Scientist: The binder covers a stretch of loops and helix on a bacterial acylphosphatase. The target is MKTGMHCVIYGRVQGVGFRQSTQKKAQALGVGGWVRNCENGSVELVAAGEQVAVQALVDWLEQGPLLAEVTQLEINPLTHFESFETFKVMAD

The starting antibody Fv, numbered sequentially along each chain, is VH: QVQLQESGPGLVKPSETLSLTCTVSGGSISKYLWSWIRQPPGKGLEWIGYINYSGNTKYNPSLRSRVTISVDTSKNQFSLKLSSVTAADTAVYYCARDSGISGTLPIPEVIWGQGTMVTVSS VL: DIQMTQSPSSLSASVGDRVTITCQASQDIVMYSNWYQQKPGKAPKLLIYDDDELYTGVPSRFSGSGSGTDFTFTISSLQPEDIATYYCQQVSDTSITFGLGTKVDIK

Here is the predicted structure of the unmutated complex.
């Protein structure tokens, strides 16, 4: 079953390898999408793929990489989402 | 300008507890990660652990059973205790404001103390 | 235990040369890298973070890249002030590990 999620992660989440770790986790899970840093200090992503794999990625976002401190996680299911072949770190 | 200064005894006897304090000046200790790193003479760097403002800690698994890091916000300080030391714990000890975010900077702001030498010897 | 192999352990090069240092993890787990420069008697200084991001005030001749467990640090044109020891710092979900360092000298 395919699913898509839009997530926004708040906290100490930039400059701590969040984008790079998310890409590497997504690749290991076979999840497509993208991740970027936002000007307000948050991290934003779209993840699409098998429901179990997308949920595993979203569960990991609650902690993030070792040096991150996640204080809030917004998760919004997508009713319409693209098919992604890869997971990309977006340029600032 | 934020500065970090390590302090504590330079000589510690084997089996005793190494105790160091890092004093933060020119800025508040809040909203950052505060780390201890060590470097044995002529060798590479070893991460010991960190503490955040809220008191949450993470430790190097190889040292976890012997390490306590704490914060005292009223003194703007954070501290390291390393128990049951041996000669292998002889090193320069650094405190640092580690990678993360200040509320206005999108990149890591990393500030290290100058380091303090601790020798473990009888 | 994750073992980090930083190569080479030392090198000598001429001013203007391209210098490449690598760092590899022994285990295929999710991680990223930062790179530090350390001069004798001084605390390390951050040069590159999040695999390839240049730290503020660091000259653009320094660069980094990372893929999986393989990480590369490059000085595009070595300068006399670049004499130092360079360390990779590998960050996984559970631990931080530094490479053993690469001592860089000028011929």
């Amino acid at each position: 079953m395919k699913t898509g999620m839009h997530c926004v992660i708040y906290g100490r989440v930039q400059g701590v390898g969040f984008r790079q770790s998310t890409q590497k986790k997504a690749q290991a899970l076979g999840v497509g999408g993208w991740v970027r840093n936002c000007e307000n200090g948050s991290v934003e992503l779209v993840a699409a793929g098998e429901q179990v794999a997308v949920q595993a990625l979203v569960d990991w976002l609650e902690q993030g990489p070792l040096l991150a401190e996640v204080t809030q996680l917004e998760i919004n299911p997508l009713t319409h989402f693209e098919s992604f072949e890869t997971f990309k770190v977006m340029a600032d | 300008q934020v500065q970090l200064q390590e302090s504590g005894p330079g000589l510690v006897k084997p089996s005793e507890t190494l105790s160091l304090t890092c004093t933060v000046s020119g800025g508040s200790i809040s909203k950052y990660l505060w780390s201890w790193i060590r470097q044995p003479p002529g060798k590479g760097l070893e991460w010991i652990g960190y503490i955040n403002y809220s008191g949450n800690t993470k430790y190097n698994p190889s040292l976890r059973s012997r390490v306590t890091i704490s914060v005292d916000t009223s003194k703007n300080q954070f501290s390291l205790k390393l128990s049951s030391v041996t000669a292998a714990d002889t090193a320069v000890y650094y405190c640092a404001r580690d990678s993360g975010i200040s509320g206005t900077l999108p990149i890591p702001e990393v500030i290290w103390g100058q380091g303090t030498m601790v020798t473990v010897s009888s | 235990d994750i073992q980090m192999t930083q190569s080479p352990s030392s090198l000598s090069a001429s001013v203007g040369d391209r210098v490449t240092i690598t760092c590899q993890a022994s285990q295929d787990i999710v991680m990223y890298s930062n790179w530090y420069q350390q001069k004798p008697g001084k605390a390390p200084k951050l040069l590159i973070y999040d695999d390839d991001e240049l730290y503020t005030g660091v000259p653009s001749r320094f660069s980094g890249s990372g893929s999986g467990t393989d990480f590369t640090f490059t000085i595009s044109s070595l300068q006399p002030e670049d004499i130092a020891t360079y360390y990779c710092q590998q960050v996984s979900d559970t631990s931080i590990t530094f490479g053993l360092g690469t001592k860089v000298d000028i011929k």

Colleague: The target offers a glycine-rich loop around Gly15, basic Arg19, Lys24 and Lys25, and hydrophobic Leu66 and Leu67. Every structure and binding effect here is a prediction, not a measurement.

Scientist: What about heavy-chain N52S, in CDR-H2? The asparagine hydrogen-bonds to target Glu69.

Colleague: Predicted affinity rises, making this the reference. Serine holds no lasting contact, but light-chain Asp28 gains a salt bridge to target Lys24, so the benefit may be indirect.

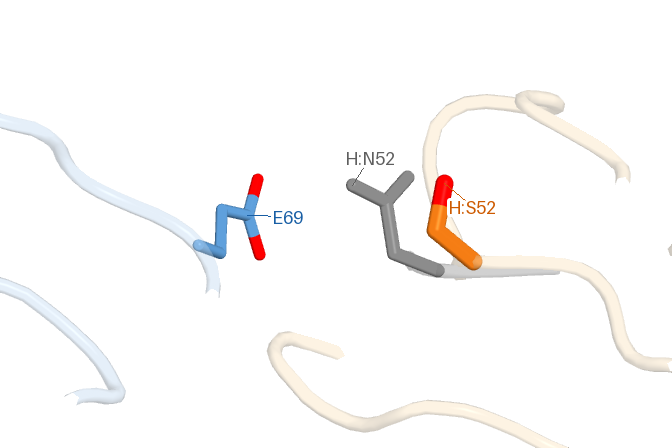
Heavy-chain N52S near target Glu69, with the old side chain gray, the new one orange and target residues blue. In every panel, a dashed line is a polar contact in that particular model; the discussion ignores those that don't recur across predictions.

Scientist: Next, heavy-chain S52N reverses that, alongside light-chain E53D and D93E. Those acids pair with target Arg19 and Lys25, respectively.

Colleague: This becomes the reference, as predicted affinity rises again. Both salt bridges persist, and heavy-chain Tyr53 settles against target Glu69. No substitution can be credited individually.

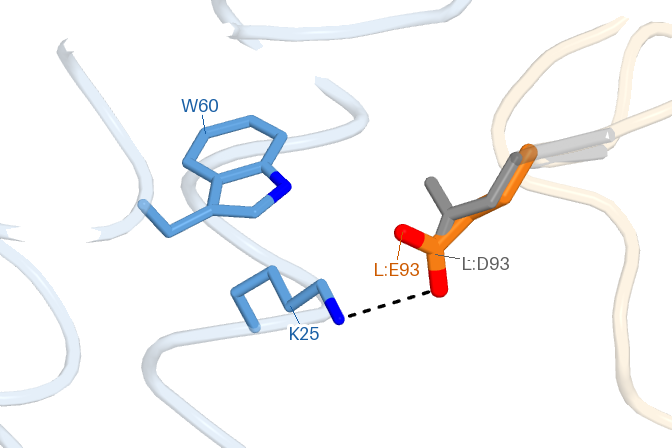
Light-chain D93E with target Lys25 and Trp60.

Scientist: And heavy-chain Y50W and G100A with light-chain D50Y and S92P? Heavy-chain Tyr50 grips the target's leucines, light-chain Asp50 binds its glycine-rich loop and Arg19, and the others make glancing contacts.

Colleague: Predicted affinity falls sharply, and no reliable complex emerges. Larger rings may crowd both sites, and D50Y removes a complementary charge.

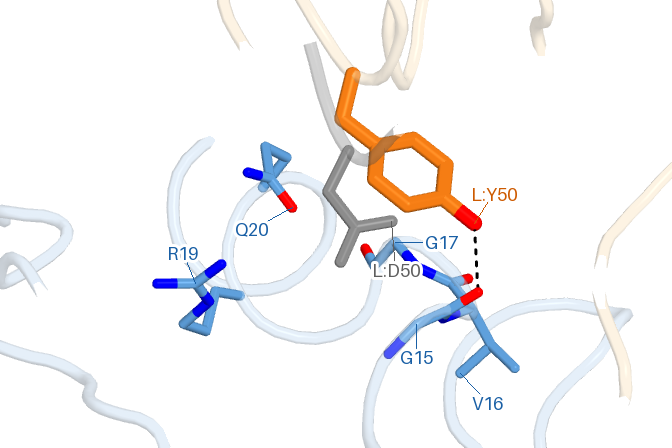
Light-chain D50Y with target Gly15 through Gly17, Arg19 and Gln20.

Scientist: Consider heavy-chain L33E and K58R with light-chain Y32F and T94M. Light-chain Tyr32 hydrogen-bonds to target Val16's backbone; the others meet the leucines, Leu33 also touching target Arg12.

Colleague: A large fall in predicted affinity, with the binder's placement uncertain. Phenylalanine lacks tyrosine's hydroxyl, and glutamate puts charge beside a leucine; either might hurt.

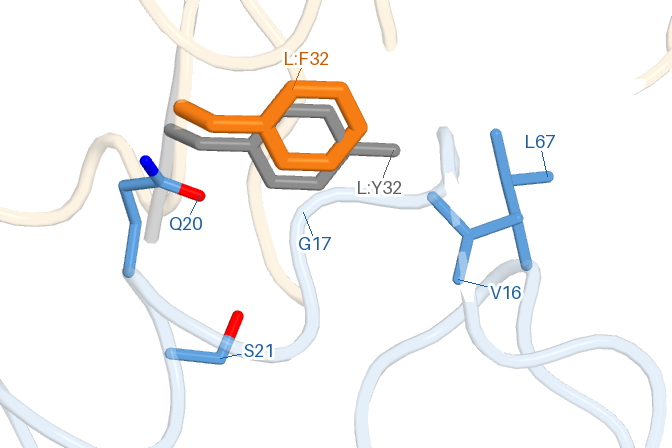
Light-chain Y32F with target Val16, Gly17, Gln20, Ser21 and Leu67.

Scientist: What of heavy-chain Y50H and Y53D with light-chain D50E and S95T? The tyrosines contact target Leu66, Leu67 and Glu69, Asp50 holds the loop, and Ser95 grazes Leu66.

Colleague: Predicted affinity holds about level, and the reference stays. Light-chain Glu50 keeps the loop and Arg19 engaged. That may offset histidine losing the hydrogen bond to target Leu66, and the new aspartate facing acidic Glu69.

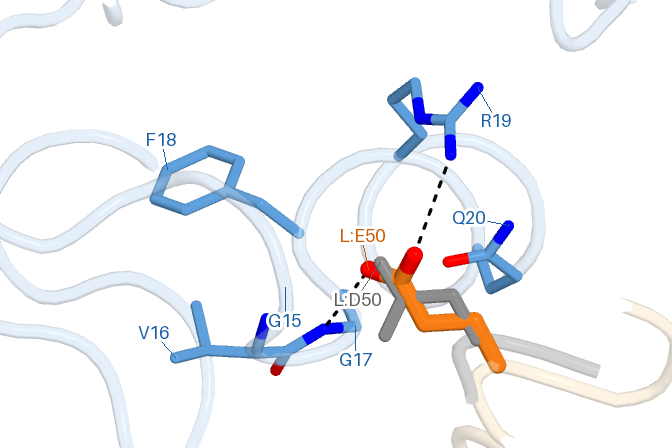
Light-chain D50E with target Gly15 through Gln20.

Scientist: Take heavy-chain D98Y and G103R, in CDR-H3, with light-chain M31L. The first two skim target Leu67 and Asn40; Met31 lies against target Ser21, Lys24 and Lys25.

Colleague: Predicted affinity falls steeply. Without a dependable structure, the cause is unclear.

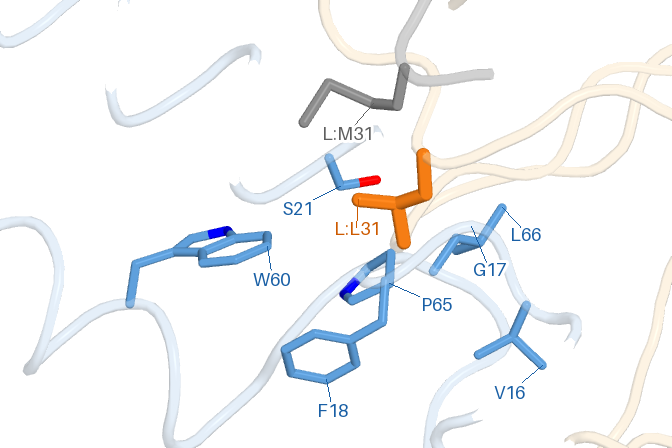
Light-chain M31L laid onto the reference pose, near target Ser21, Trp60 and Leu66.

Scientist: Suppose M31L joins light-chain V30A and E93D and heavy-chain P108I. Val30's backbone bonds to target Lys24, Glu93 pairs with Lys25, and Pro108 has no consistent partner.

Colleague: Predicted affinity falls far. The binder shifts, losing that salt bridge and three hydrogen bonds to target backbone. New CDR-H3 contacts apparently cannot compensate.

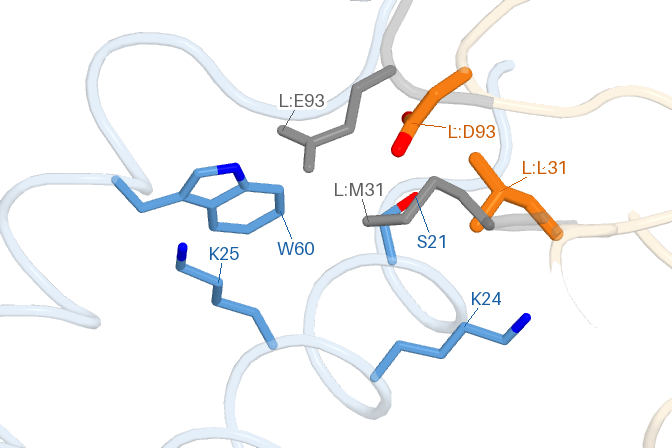
Light-chain M31L and E93D with target Ser21, Lys24, Lys25 and Trp60.

Scientist: How about heavy-chain Y50I and I101Y with light-chain I29E and Y32Q? Both tyrosines bond to target backbone, while the isoleucines brush target Arg12 and Lys24, respectively.

Colleague: The fall in predicted affinity is large, and the docking unresolved. Removing two aromatic anchors is a plausible cause.

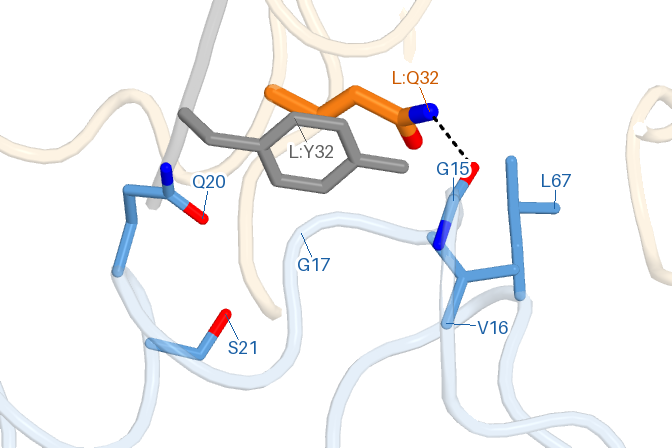
Light-chain Y32Q with target Gly15 through Gly17, Gln20, Ser21 and Leu67.

Scientist: Then heavy-chain G103Y and P106L with light-chain M31Q? The first two lightly touch target Asn40 and Gln14; Met31 rests on the helix.

Colleague: Predicted affinity falls. Glutamine hydrogen-bonds to target Ser21 but leaves both lysines, perhaps a poor trade. Heavy-chain Ser99 also loses its bond to target Gly15.

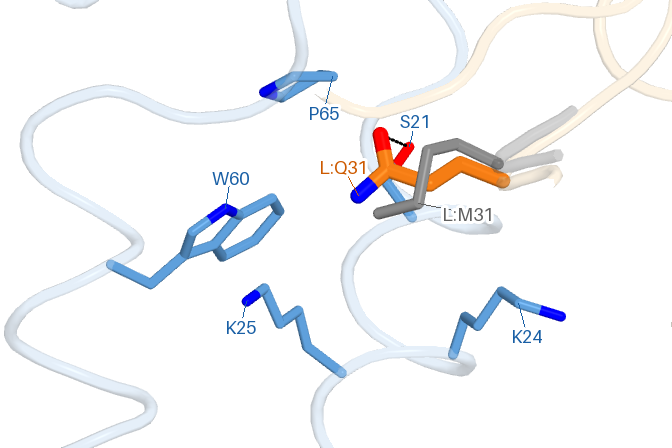
Light-chain M31Q with target Ser21, Lys24, Lys25, Trp60 and Pro65.

Scientist: And light-chain M31L alone, at that same helix contact?

Colleague: It brings a steep fall in predicted affinity. Leucine keeps target Ser21 and Lys24 but misses Lys25. In this setting, methionine's longer, unbranched side chain seems to fit better.

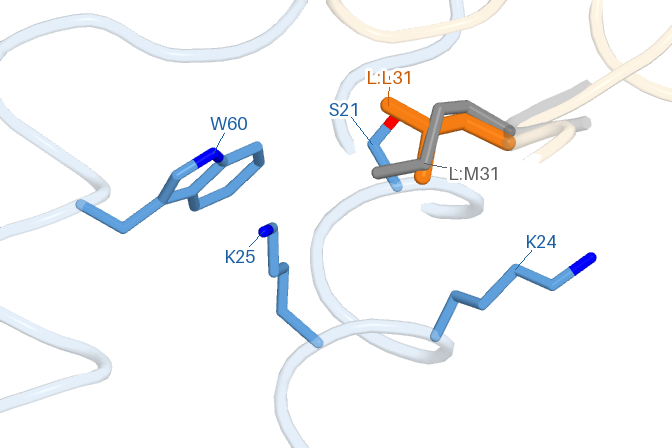
Light-chain M31L with target Ser21, Lys24, Lys25 and Trp60.

Scientist: What about light-chain Y32Q alone? Besides its hydrogen bond, the tyrosine lies over target Val16, Gly17 and Gln20.

Colleague: Predicted affinity falls heavily, leaving no trustworthy arrangement. Glutamine can hydrogen-bond, but probably cannot replace a flat ring against exposed backbone.

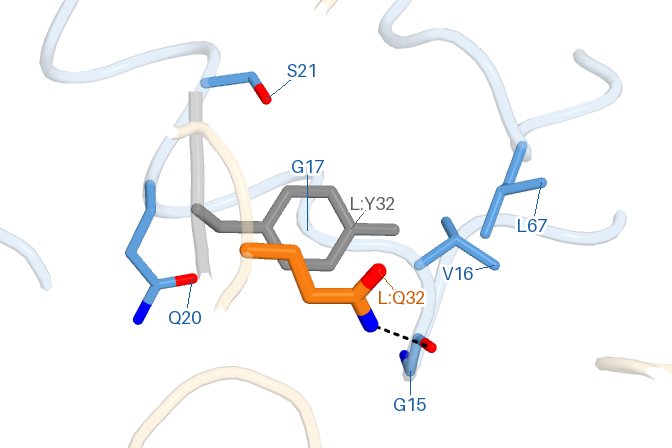
Light-chain Y32Q with target Gly15 through Gly17, Gln20, Ser21 and Leu67.

Scientist: Now heavy-chain K31G, D98Y and L105F with light-chain S95T. Lys31 and Leu105 lack stable contacts; Asp98 and Ser95 just reach the target's leucines.

Colleague: Predicted affinity rises, giving a new reference. Heavy-chain Gly31 bonds through its backbone to target Arg12, and Tyr98 takes over from Ser99 in bonding to target Gly15's backbone. Both may help, though D98Y also appeared in a much poorer mutant.

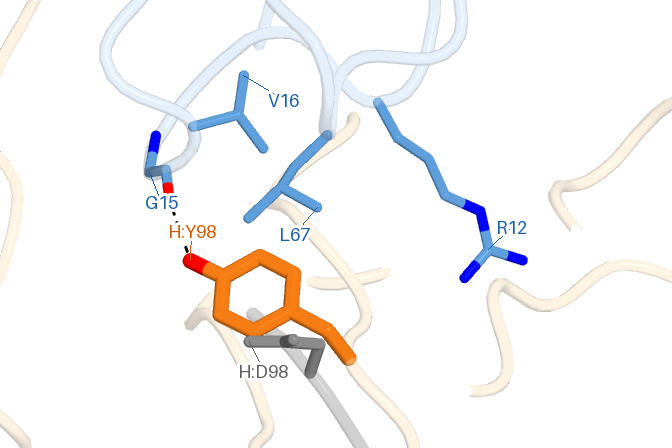
Heavy-chain D98Y with target Arg12, Gly15, Val16 and Leu67.

Scientist: What happens with light-chain D50T, T94V and I96V? Asp50 now bonds to three target loop residues plus Arg19; Thr94 grazes target Leu66, and Ile96 presses against it.

Colleague: Predicted affinity falls markedly, with no convincing binding mode. Neutral threonine likely cannot sustain the acid's network, and valine at 96 offers less hydrophobic surface.

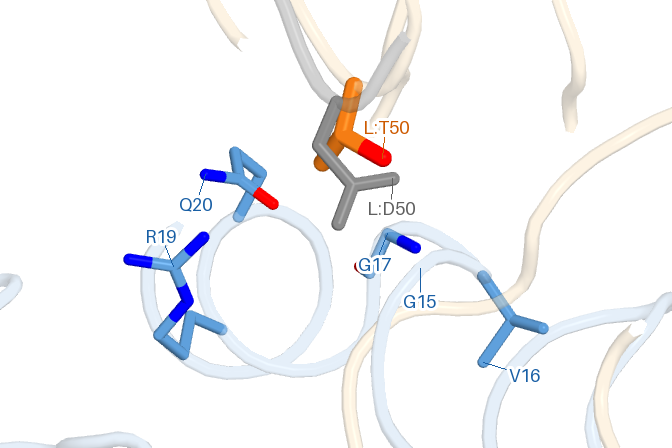
Light-chain D50T laid onto the reference pose, with target Gly15 through Gly17, Arg19 and Gln20.

Scientist: And heavy-chain G103R and P108L with light-chain M31L? Gly103 skims target Asn40 and Gly41, Pro108 has no regular partner, and Met31 still spans the helix.

Colleague: Predicted affinity barely moves, so the reference stands. Leucine again misses target Lys25, and light-chain Asp50 loses Arg19, but heavy-chain Ser54 gains a bond to target Glu69. Leucine's cost seems to depend on context.

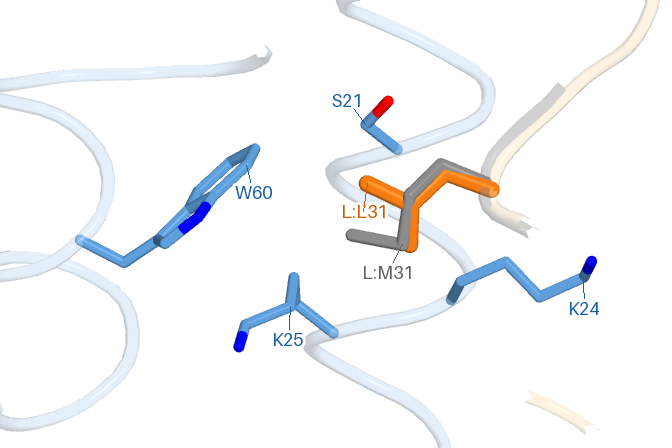
Light-chain M31L with target Ser21, Lys24, Lys25 and Trp60.

Scientist: Consider light-chain D28Y, S92M, E93W and T94L. The acids pair with target Lys24 and Lys25; the others brush Leu66.

Colleague: There is a large fall in predicted affinity, and no settled structure. Exchanging both lysine partners for bulky neutral rings is the likely reason.

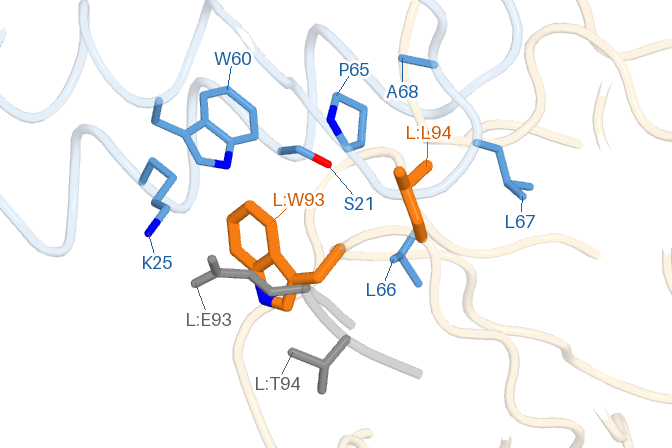
Light-chain E93W and T94L laid onto the reference pose, near target Lys25, Trp60 and Leu66.

Scientist: What of heavy-chain Y53S with light-chain M31N and D51H? Tyr53 contacts target Arg12, Glu69 and Leu67's backbone, Met31 covers the helix, and Asp51 grazes target Gln20.

Colleague: Predicted affinity falls substantially, and the orientation is doubtful. Small polar replacements probably sacrifice packing at two sites.

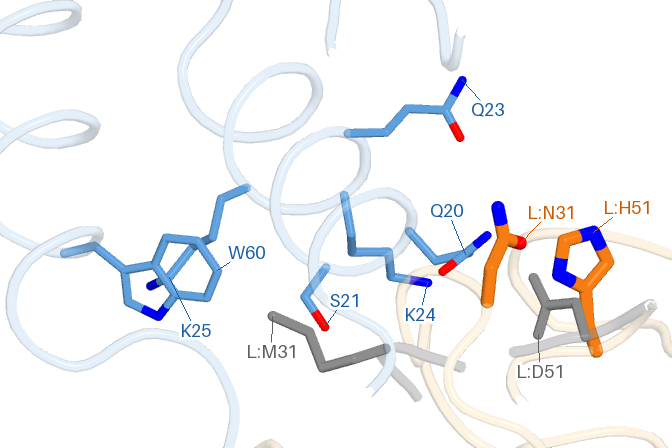
Light-chain M31N and D51H laid onto the reference pose, near target Gln20, Ser21, Lys24 and Lys25.

Scientist: And heavy-chain Y53H and F105I with light-chain T95L? Tyr53 has those same partners, Phe105 has no steady one, and Thr95 skims target Leu66.

Colleague: Predicted affinity falls. Histidine hydrogen-bonds to target Glu69 but gives up Arg12 and Leu67, suggesting that tyrosine's reach matters here.

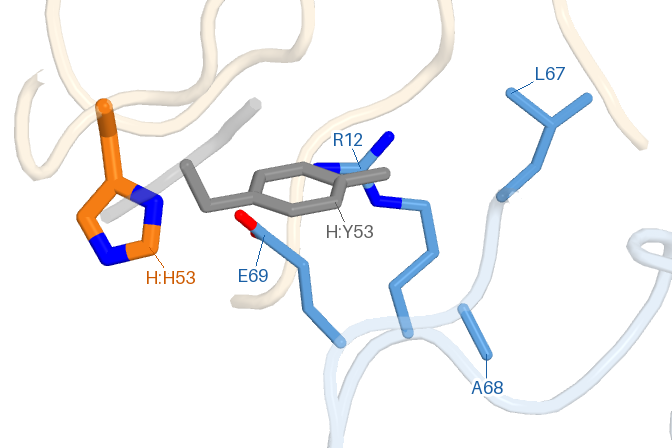
Heavy-chain Y53H with target Arg12, Leu67, Ala68 and Glu69.

Scientist: Which design is best overall?

Colleague: The one carrying heavy-chain K31G, D98Y and L105F and light-chain E53D, D93E and S95T. Its interface is confidently modelled, and its predicted affinity is far above the start's. Its sequence is VH: QVQLQESGPGLVKPSETLSLTCTVSGGSISGYLWSWIRQPPGKGLEWIGYINYSGNTKYNPSLRSRVTISVDTSKNQFSLKLSSVTAADTAVYYCARYSGISGTFPIPEVIWGQGTMVTVSS VL: DIQMTQSPSSLSASVGDRVTITCQASQDIVMYSNWYQQKPGKAPKLLIYDDDDLYTGVPSRFSGSGSGTDFTFTISSLQPEDIATYYCQQVSETTITFGLGTKVDIK

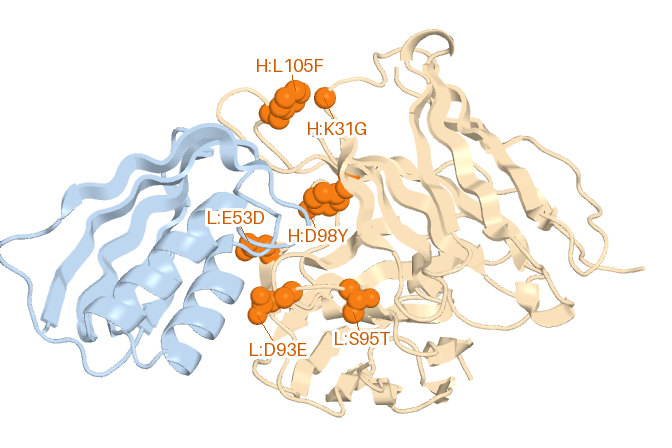
The final complex, target pale blue and binder pale orange, with side chains that differ from the start as orange spheres.

Scientist: So what does this target want?

Colleague: The predictions favor hydrogen bonds to its glycine-rich loop from light-chain Tyr32, an acid at light-chain 50, and heavy-chain Tyr98. They favor light-chain acids at 53, 28 and 93, facing target Arg19, Lys24 and Lys25, with methionine at light-chain 31 along the helix. The target's leucines suit hydrophobic cover from heavy-chain Leu33 and Tyr50 and light-chain Val91 and Ile96, while heavy-chain Gly31 and Tyr53 engage target Arg12.

The clearest things to avoid are light-chain Y32Q and, depending on context, M31L. Neutralizing the light-chain acids or shrinking heavy-chain Tyr53 also looks risky, though that evidence comes from combined substitutions.